Q: What surface of the target does the binder cover?

A: The target is an ASCH domain-containing protein from Actinomycetes. The binder, a 70-residue minibinder, spreads from its N-terminal segment across a proline-rich stretch and an acidic patch, to a site where strands and helices meet.

Q: Here is the target: MDDRARSPEPHVVDAFWADARVRSGLAGEEIYQGRSSAAALCPPAWAFGDSRRMADELCRLVLDGTKTATAGAWWEFGDEPLPDAGELSIVCDGDGRPRALLRLTRVRRVRFDEVDAEHARAEGEGDRSLESWRRDHQAFFERIDDGEHPFRPDMEVVLQEFEVLARA

And here is the starting binder: RDDLDLDDYDIVPFPGRPYRHGDRPYLKFFLRRKDGHHDDDDDDNLNNAYFLFDLDDNDYEIVERKRRRR

Here is the predicted structure of the unmutated complex.
Amino acid sequence: MDDRARSPEPHVVDAFWADARVRSGLAGEEIYQGRSSAAALCPPAWAFGDSRRMADELCRLVLDGTKTATAGAWWEFGDEPLPDAGELSIVCDGDGRPRALLRLTRVRRVRFDEVDAEHARAEGEGDRSLESWRRDHQAFFERIDDGEHPFRPDMEVVLQEFEVLARA
Amino acid sequence: RDDLDLDDYDIVPFPGRPYRHGDRPYLKFFLRRKDGHHDDDDDDNLNNAYFLFDLDDNDYEIVERKRRRR
């Protein structure tokens, strides 16, 4: 893929985070338990998908409130403990520009063939149907697979629901 | 092949307490490429997370997860 999303510049991400912390209320409601300000560290920045176009499209869906969930294949998460609800991250568009501060609200590991229509609707893509979700995600997982993880309907996926705390 | 040169990165821990899996503590962190150390090639466009640090015996393991999602 020659058209991947661009990496964000660290100083641009830092500027977004400084502003988003204040606007989201995190700076005023943090609980310090004898620690320094390490809990105010800038979260990781990332982009959806495997192309610049997909990063732009899915980011737009997050910004307009249509997309409140995402899914990844199990091998992208491995055997480690899953991310917890409350984990922050910054989603960027295809040009590497930070656009939203996200907070996870729910994380599940389920089988691909057991993903339900409610999740497909929350991902907000296409016509938001489960049928389209299955078709499009199978194609996505097959594209990002380097030949080591053939698609199977009973493979596990990691579903993440989130809320937007601040927008660029 | 996938050995990281940590001199090119800042290690940024995730906020909060170490994770636990049974009796073993884990830390999550991510690596941020330092300002001015960006490669001009486009191979730095990664949605990667770097995880896990087993605190037993002052030993650790770094695992890279691309975490591509749609």

What kind of evidence do we have?

A: All structures and binding outcomes here are predictions, with no measured affinities behind them. Each variant is compared with the current lead, initially the starting binder.

Q: What happens with Arg33 to Lys and Arg65 to Ala in the binder?

A: The pair is predicted to impair binding, and the variant cannot be placed reliably. Arg33 only grazes target Pro10, but strand residue Arg65 lies against target Phe77 and forms a salt bridge with target Glu80. Losing that bridge is a plausible cause, though the changes are not separated.

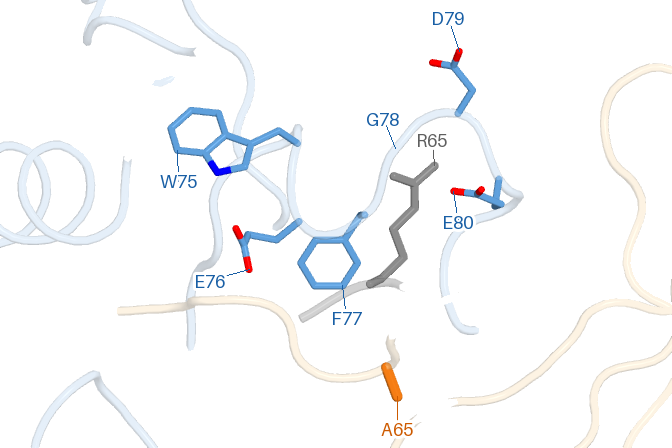
Arg65 to Ala, laid onto the earlier pose near target Phe77 and Glu80, with the old side chain gray, the new one orange and target residues blue. Here and below, any dashes link polar atoms that lie close in one sampled model; the text follows the consensus of the predictions, so the two can differ.

Q: And Arg65 to Trp alone?

A: This is a poorer predicted binder, again with an uncertain pose. Tryptophan offers bulk but no charge, which suggests that target Glu80 needs a positive partner here.

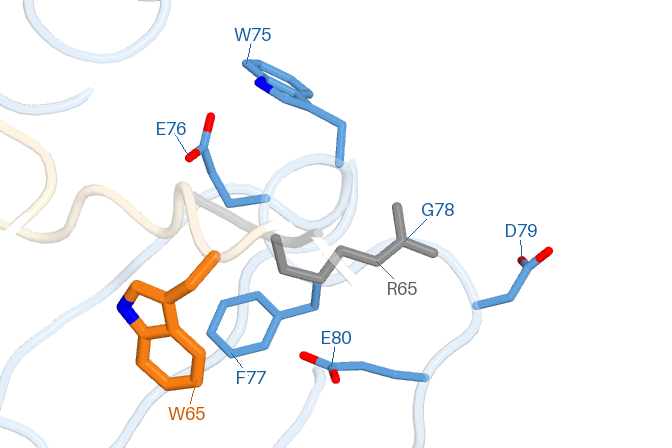
Arg65 to Trp near target Phe77 and Glu80.

Q: What about Arg67 to Ile with Arg68 to Ser?

A: Predicted binding is impaired, and no dependable pose emerges. In the current lead, these tail arginines both hydrogen-bond through their backbones to target Glu76. Arg67 also rests on target Phe77 and Pro83, while Arg68 pairs with the Glu76 charge and reaches target Ile144. Shorter, neutral side chains probably cannot cover this acidic patch as well.

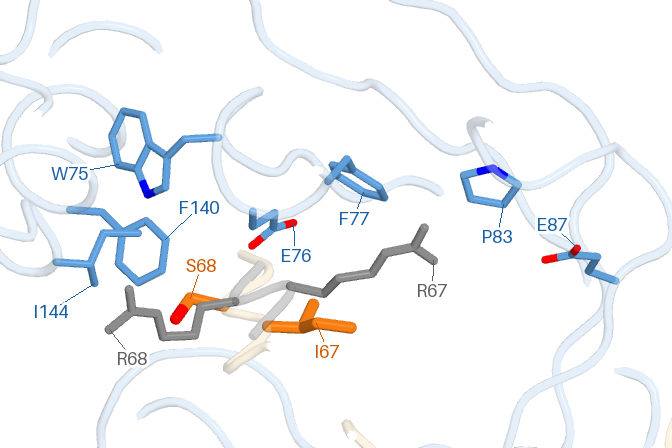
Arg67 to Ile and Arg68 to Ser near target Glu76, Phe77 and Ile144.

Q: How do Asn45 to Asp and Leu52 to Val fare?

A: They make a poorer predicted binder, whose placement is unresolved. Loop residue Asn45 lies against target Arg4, and strand residue Leu52 has no lasting contact. Aspartate might seem suited to an arginine neighbor, so the contacts do not explain the loss.

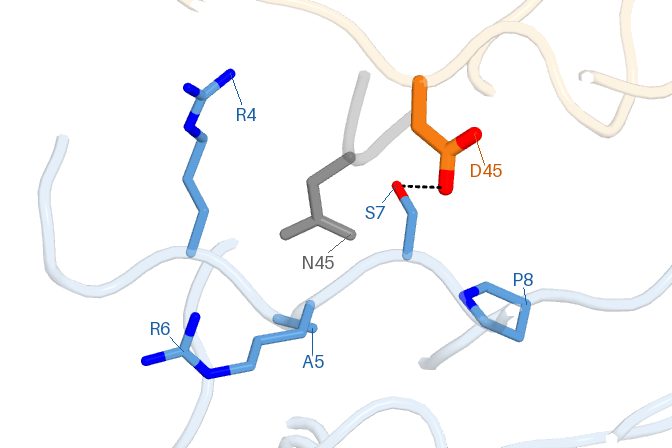
Asn45 to Asp near target Arg4, Ala5 and Arg6.

Q: What does Val12 to Ile do?

A: It is predicted to improve binding, and becomes the current lead. In the first strand, valine brushes target Leu41 and Cys42, whereas isoleucine brushes only Cys42. Binder Lys28 loses its salt bridge to target Glu87, and binder Asn47 a hydrogen bond to target Ala47, so the gain has no evident source in the contacts.

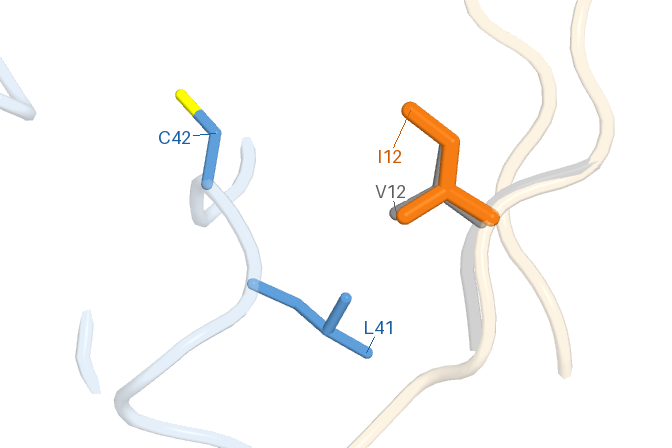
Val12 to Ile beside target Leu41 and Cys42.

Q: And Tyr26 to Arg?

A: Predicted binding is essentially unchanged, so the current lead stays. Neither side chain at this strand position steadily touches the target, although binder Arg65 loses its packing against target Phe77 and Glu80.

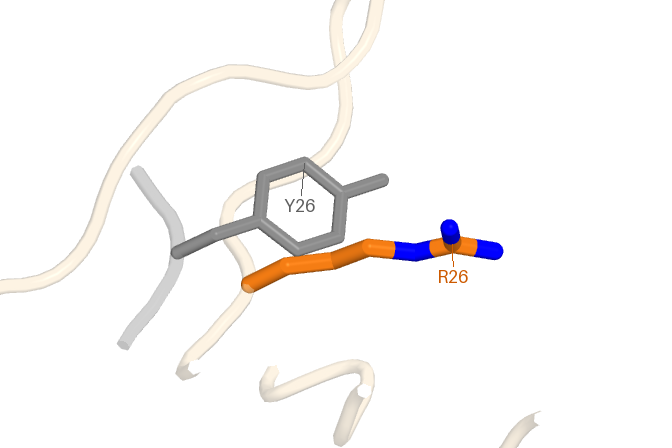
Tyr26 to Arg, with no target residue close enough to draw.

Q: What if Tyr26 to Arg comes with Asp35 to Glu and His38 to Arg?

A: That gives a better predicted binder, and all three are carried forward. Loop residue Asp35 already touches target Pro10 and hydrogen-bonds to the backbone of target His11. The longer glutamate keeps these contacts, rests against His11 and also bonds to its side chain, despite remaining near the like charge of target Glu9. Arg38 reaches the backbone of target Ser7 and Pro8, where histidine had no steady partner. Arg26 still makes no contact, so the loop changes are the likelier contributors.

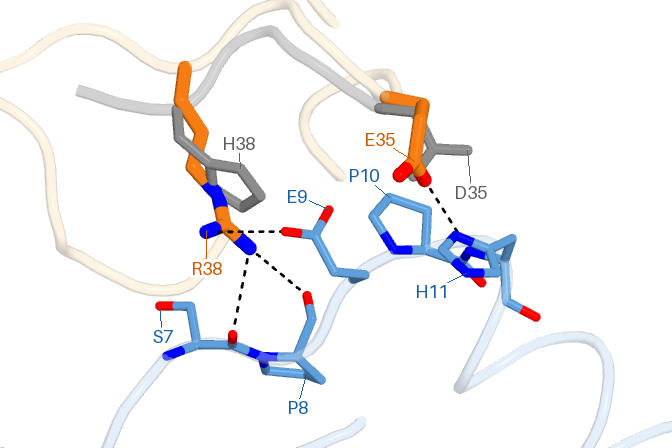
Asp35 to Glu and His38 to Arg along target Ser7 to His11.

Q: What comes of Pro13 to Gly with Arg68 to His?

A: Together they are predicted to improve binding, giving a new current lead with a shifted pose. Pro13 lay against target Leu41; glycine, which has the backbone NH that proline lacks, makes a backbone hydrogen bond with target Cys42. His68 trades the salt bridge to target Glu76 for a hydrogen bond, stays against target Ile144, and adds target Asp50 and Phe140. A polar ring may suit this mixed acidic and hydrophobic site, but neither change is isolated. Elsewhere, binder Ile12 meets target Pro44, while binder Phe14 leaves target Pro44 and Glu87.

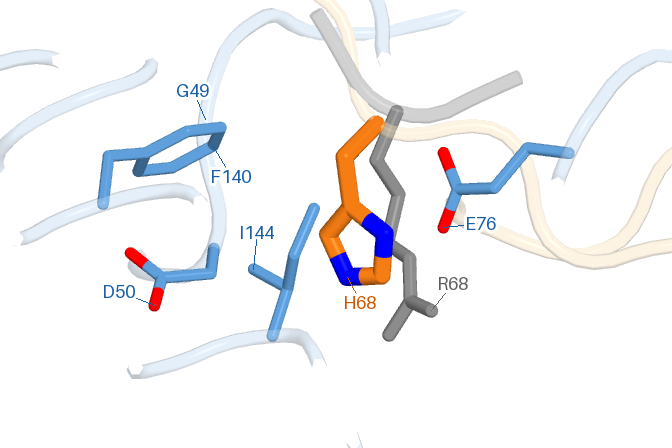
Arg68 to His among target Asp50, Glu76, Phe140 and Ile144.

Q: How about Lys66 to Leu?

A: The variant is a poorer predicted binder. Either side chain at this strand position only skims target Glu76, so direct contacts say little. Losing positive charge near an acidic surface may be the cost.

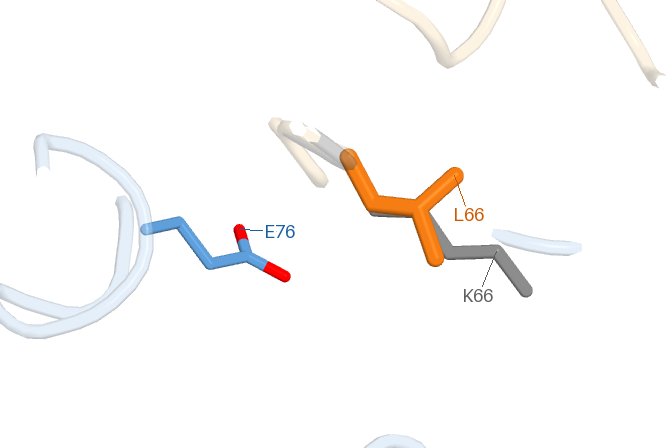
Lys66 to Leu near target Glu76.

Q: What about Glu35 to Trp, Arg38 to Gln and Asp44 to Gly?

A: They leave predicted binding about level, and are not kept. Trp35 gives up the hydrogen bonds to target His11 but lies against target Glu9 and Pro10, without the charge repulsion. Gln38 loses touch with the target. Gly44 drops a salt bridge to target Arg4, which binder Asp43 takes over. These gains and losses may cancel.

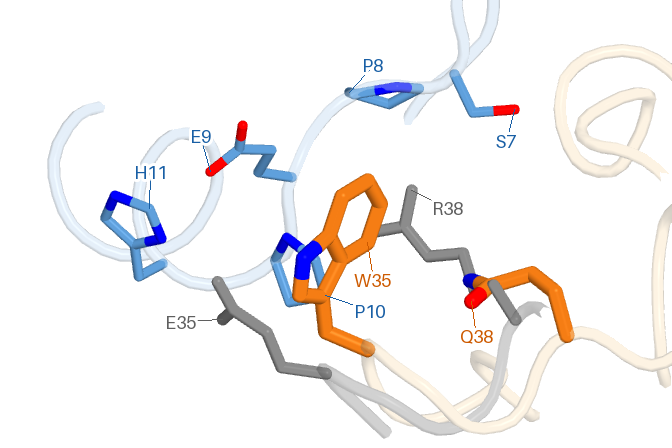
Glu35 to Trp and Arg38 to Gln near target Ser7 to His11.

Q: And Phe14 to Gln with Asn48 to Phe?

A: There is no clear change in predicted binding, and the current lead stands. Neither original residue holds a steady contact. Gln14 grazes target Ala38 and Ala39, and the new Phe48 settles against target Trp46, but that aromatic contact brings no net benefit.

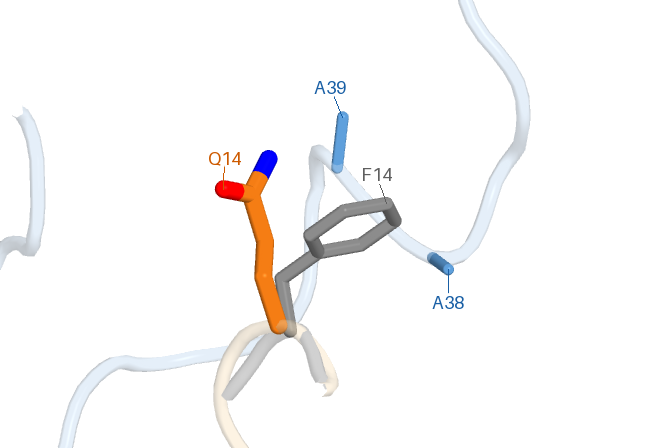
Phe14 to Gln near target Ala38 and Ala39.

Q: What is the effect of Lys28 to Phe and Arg69 to Phe?

A: This combination is predicted to impair binding. Phe28 stays against target Glu80 and adds target Pro81, but cannot complement an acid. Phe69 keeps the arginine's contact with target Trp46 and its backbone bond to target Gly49, exchanging target Phe48 for Thr70, Gly72 and Phe77. The new packing may not repay the lost positive charge.

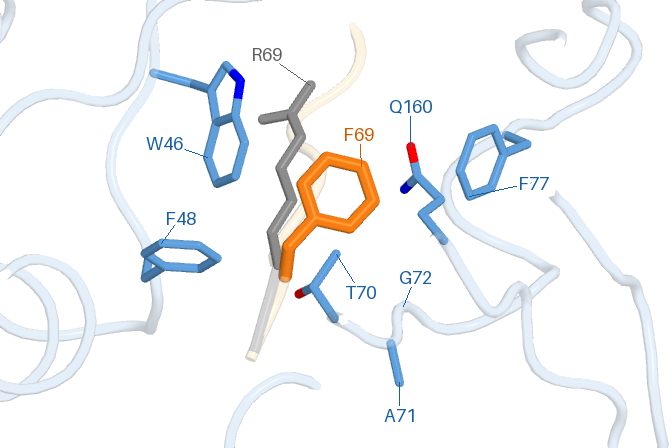
Arg69 to Phe among target Trp46, Phe48, Gly72 and Phe77.

Q: Suppose Arg69 to Phe comes with Asn45 to Ala and Lys66 to Leu?

A: The result is a far poorer predicted binder. Ala45 loses the asparagine's hydrogen bond to the backbone of target Arg6, Leu66 makes only glancing contacts, and Phe69 again leaves target Phe48. The bond between binder Gly13 and target Cys42 also disappears. Leu66 is unfavorable alone, and the other changes probably compound that.

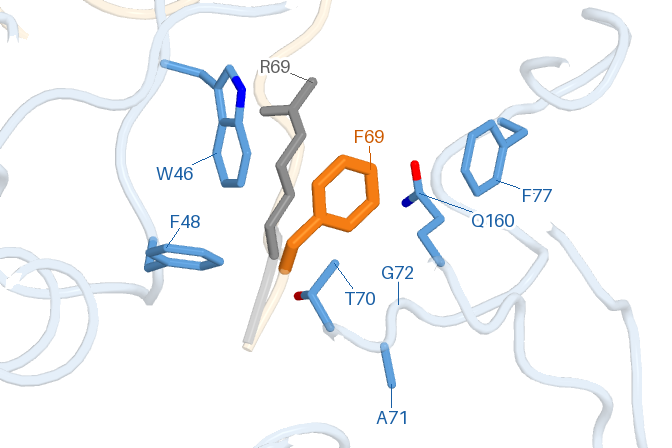
Arg69 to Phe near target Trp46, Gly72 and Phe77.

Q: What about Glu35 to His, Arg38 to His and His68 to Arg?

A: These are predicted to impair binding severely. His35 keeps target Pro10 but loses target His11, and His38 lets go of target Ser7 and Pro8. Arg68 recovers its salt bridge to target Glu76 while giving up target Asp50 and Phe140. Weakening separate parts of the interface at once may explain the size of the loss.

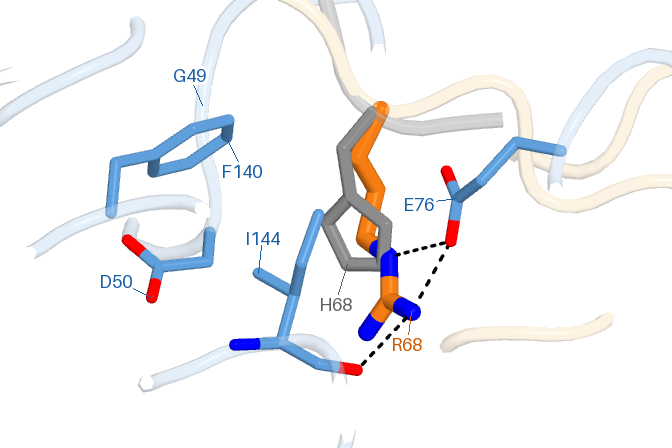
His68 to Arg near target Asp50, Glu76, Phe140 and Ile144.

Q: And Gly13 to Leu, Lys28 to Gly and Arg65 to Tyr?

A: They produce a much poorer predicted binder, with no trustworthy pose. Both basic side chains facing target Glu80 are removed, and leucine may hinder the backbone approach to target Cys42. The blame cannot be divided among them.

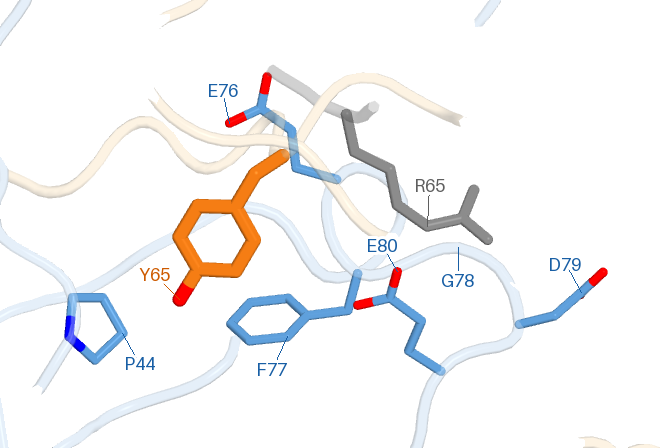
Arg65 to Tyr near target Phe77, Gly78 and Glu80.

Q: How does Glu35 to Ile do alone?

A: It is predicted to impair binding. Isoleucine touches target Pro10 but cannot hydrogen-bond through its side chain to target His11, and binder Gly13 loses its bond to target Cys42. Relieving the repulsion from target Glu9 seems insufficient by itself; tryptophan, tolerated alongside other changes, at least adds packing there.

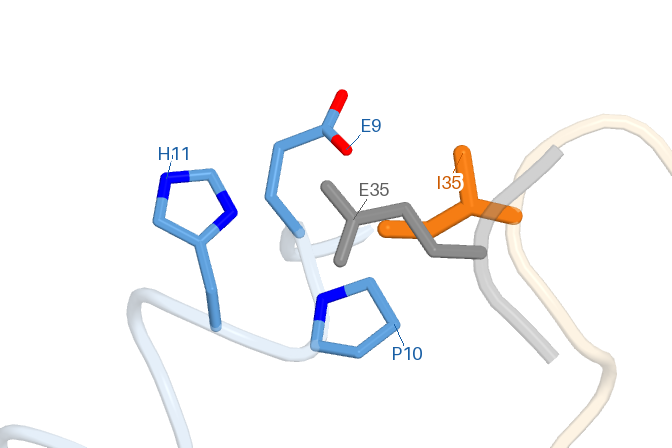
Glu35 to Ile beside target Glu9, Pro10 and His11.

Q: What about Tyr19 to Gln with Glu35 to Gln?

A: That variant is a poorer predicted binder. Strand residue Tyr19 lies across target Glu80 and Pro81; glutamine keeps Pro81 and gains hydrogen bonds to target Leu82 and Asp84. Gln35 loses target His11 despite its glutamate-like shape, hinting that the charge helps hold that contact. Binder Lys28, Arg65 and Arg67 also lose packing along the acidic patch.

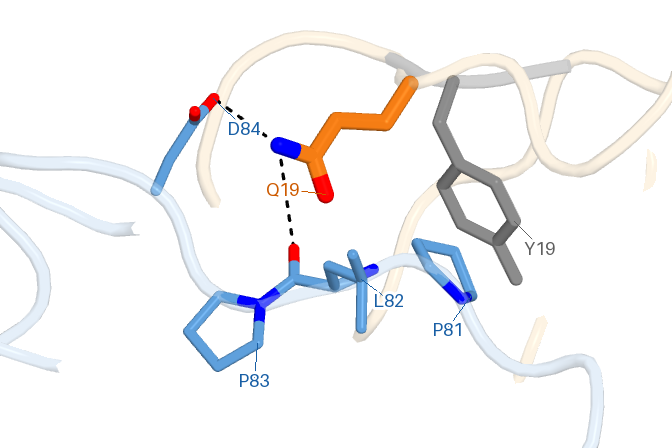
Tyr19 to Gln near target Pro81, Leu82 and Asp84, with the old binder laid onto the new pose.

Q: And Arg38 to Tyr, Arg67 to Phe and His68 to Asn?

A: The set is predicted to impair binding. Tyr38 finds no steady partner, and Phe67 moves from target Glu76 and Phe77 to Trp46. Asn68 retains target Phe140 and Ile144, but loses target Asp50 and the side-chain bond to Glu76. Any of these losses could contribute.

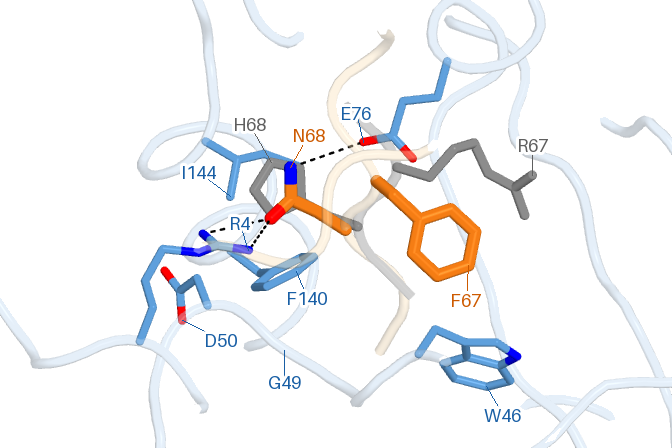
His68 to Asn and Arg67 to Phe near target Trp46, Glu76, Phe140 and Ile144.

Q: What does Phe14 to Gln do alone?

A: It yields a better predicted binder and becomes the current lead. Phenylalanine has no steady contact in this pose, and glutamine merely brushes target Ala39, so the contacts do not account for the gain. A polar residue may better suit this loop position, and Phe48 may have masked the benefit earlier.

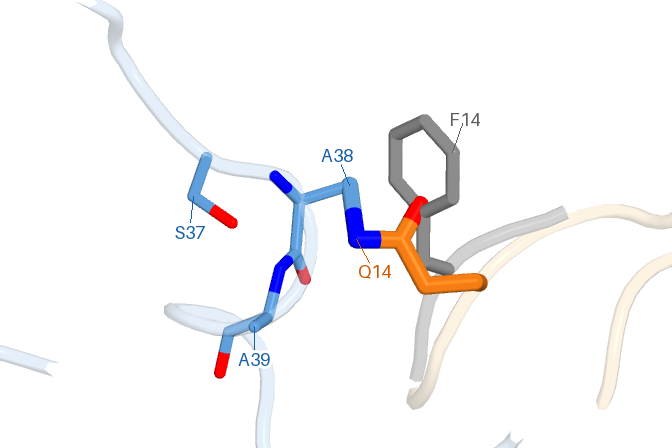
Phe14 to Gln near target Ser37, Ala38 and Ala39.

Q: Which design is best overall?

A: That one, a far better predicted binder than the start, with a confidently modelled interface. It carries Val12 to Ile, Pro13 to Gly, Phe14 to Gln, Tyr26 to Arg, Asp35 to Glu, His38 to Arg and Arg68 to His.

Its sequence is: RDDLDLDDYDIIGQPGRPYRHGDRPRLKFFLRRKEGHRDDDDDDNLNNAYFLFDLDDNDYEIVERKRHRR

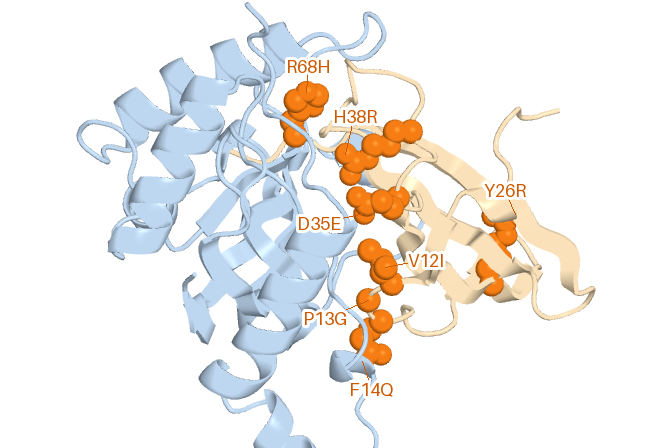
The final complex, with the target pale blue, the binder pale orange and side chains that differ from the start as orange spheres.

Q: So what does this target want from a binder?

A: The predictions favor basic side chains along the acidic patch: binder Lys28 and Arg65 at target Glu80, Arg67 at target Glu76, and Lys66 nearby. In the tail they favor His68 between target Glu76 and Phe140, and Arg69 against target Trp46 and Phe48. Binder Arg70, never varied, bridges to target Glu125 and hydrogen-bonds with the target strand at Thr70 and Ala71.

Elsewhere, the favored design has hydrophobic Ile12 against target Pro44, small Gly13 bonding to target Cys42, polar Gln14 beside it, aromatic Tyr19 over target Pro81, and acidic Glu35 at target His11. The predictions disfavor replacing the basic residues at the acidic patch with aromatic or aliphatic ones, and losing the bonds to target His11 without compensation, even when new contacts appear elsewhere.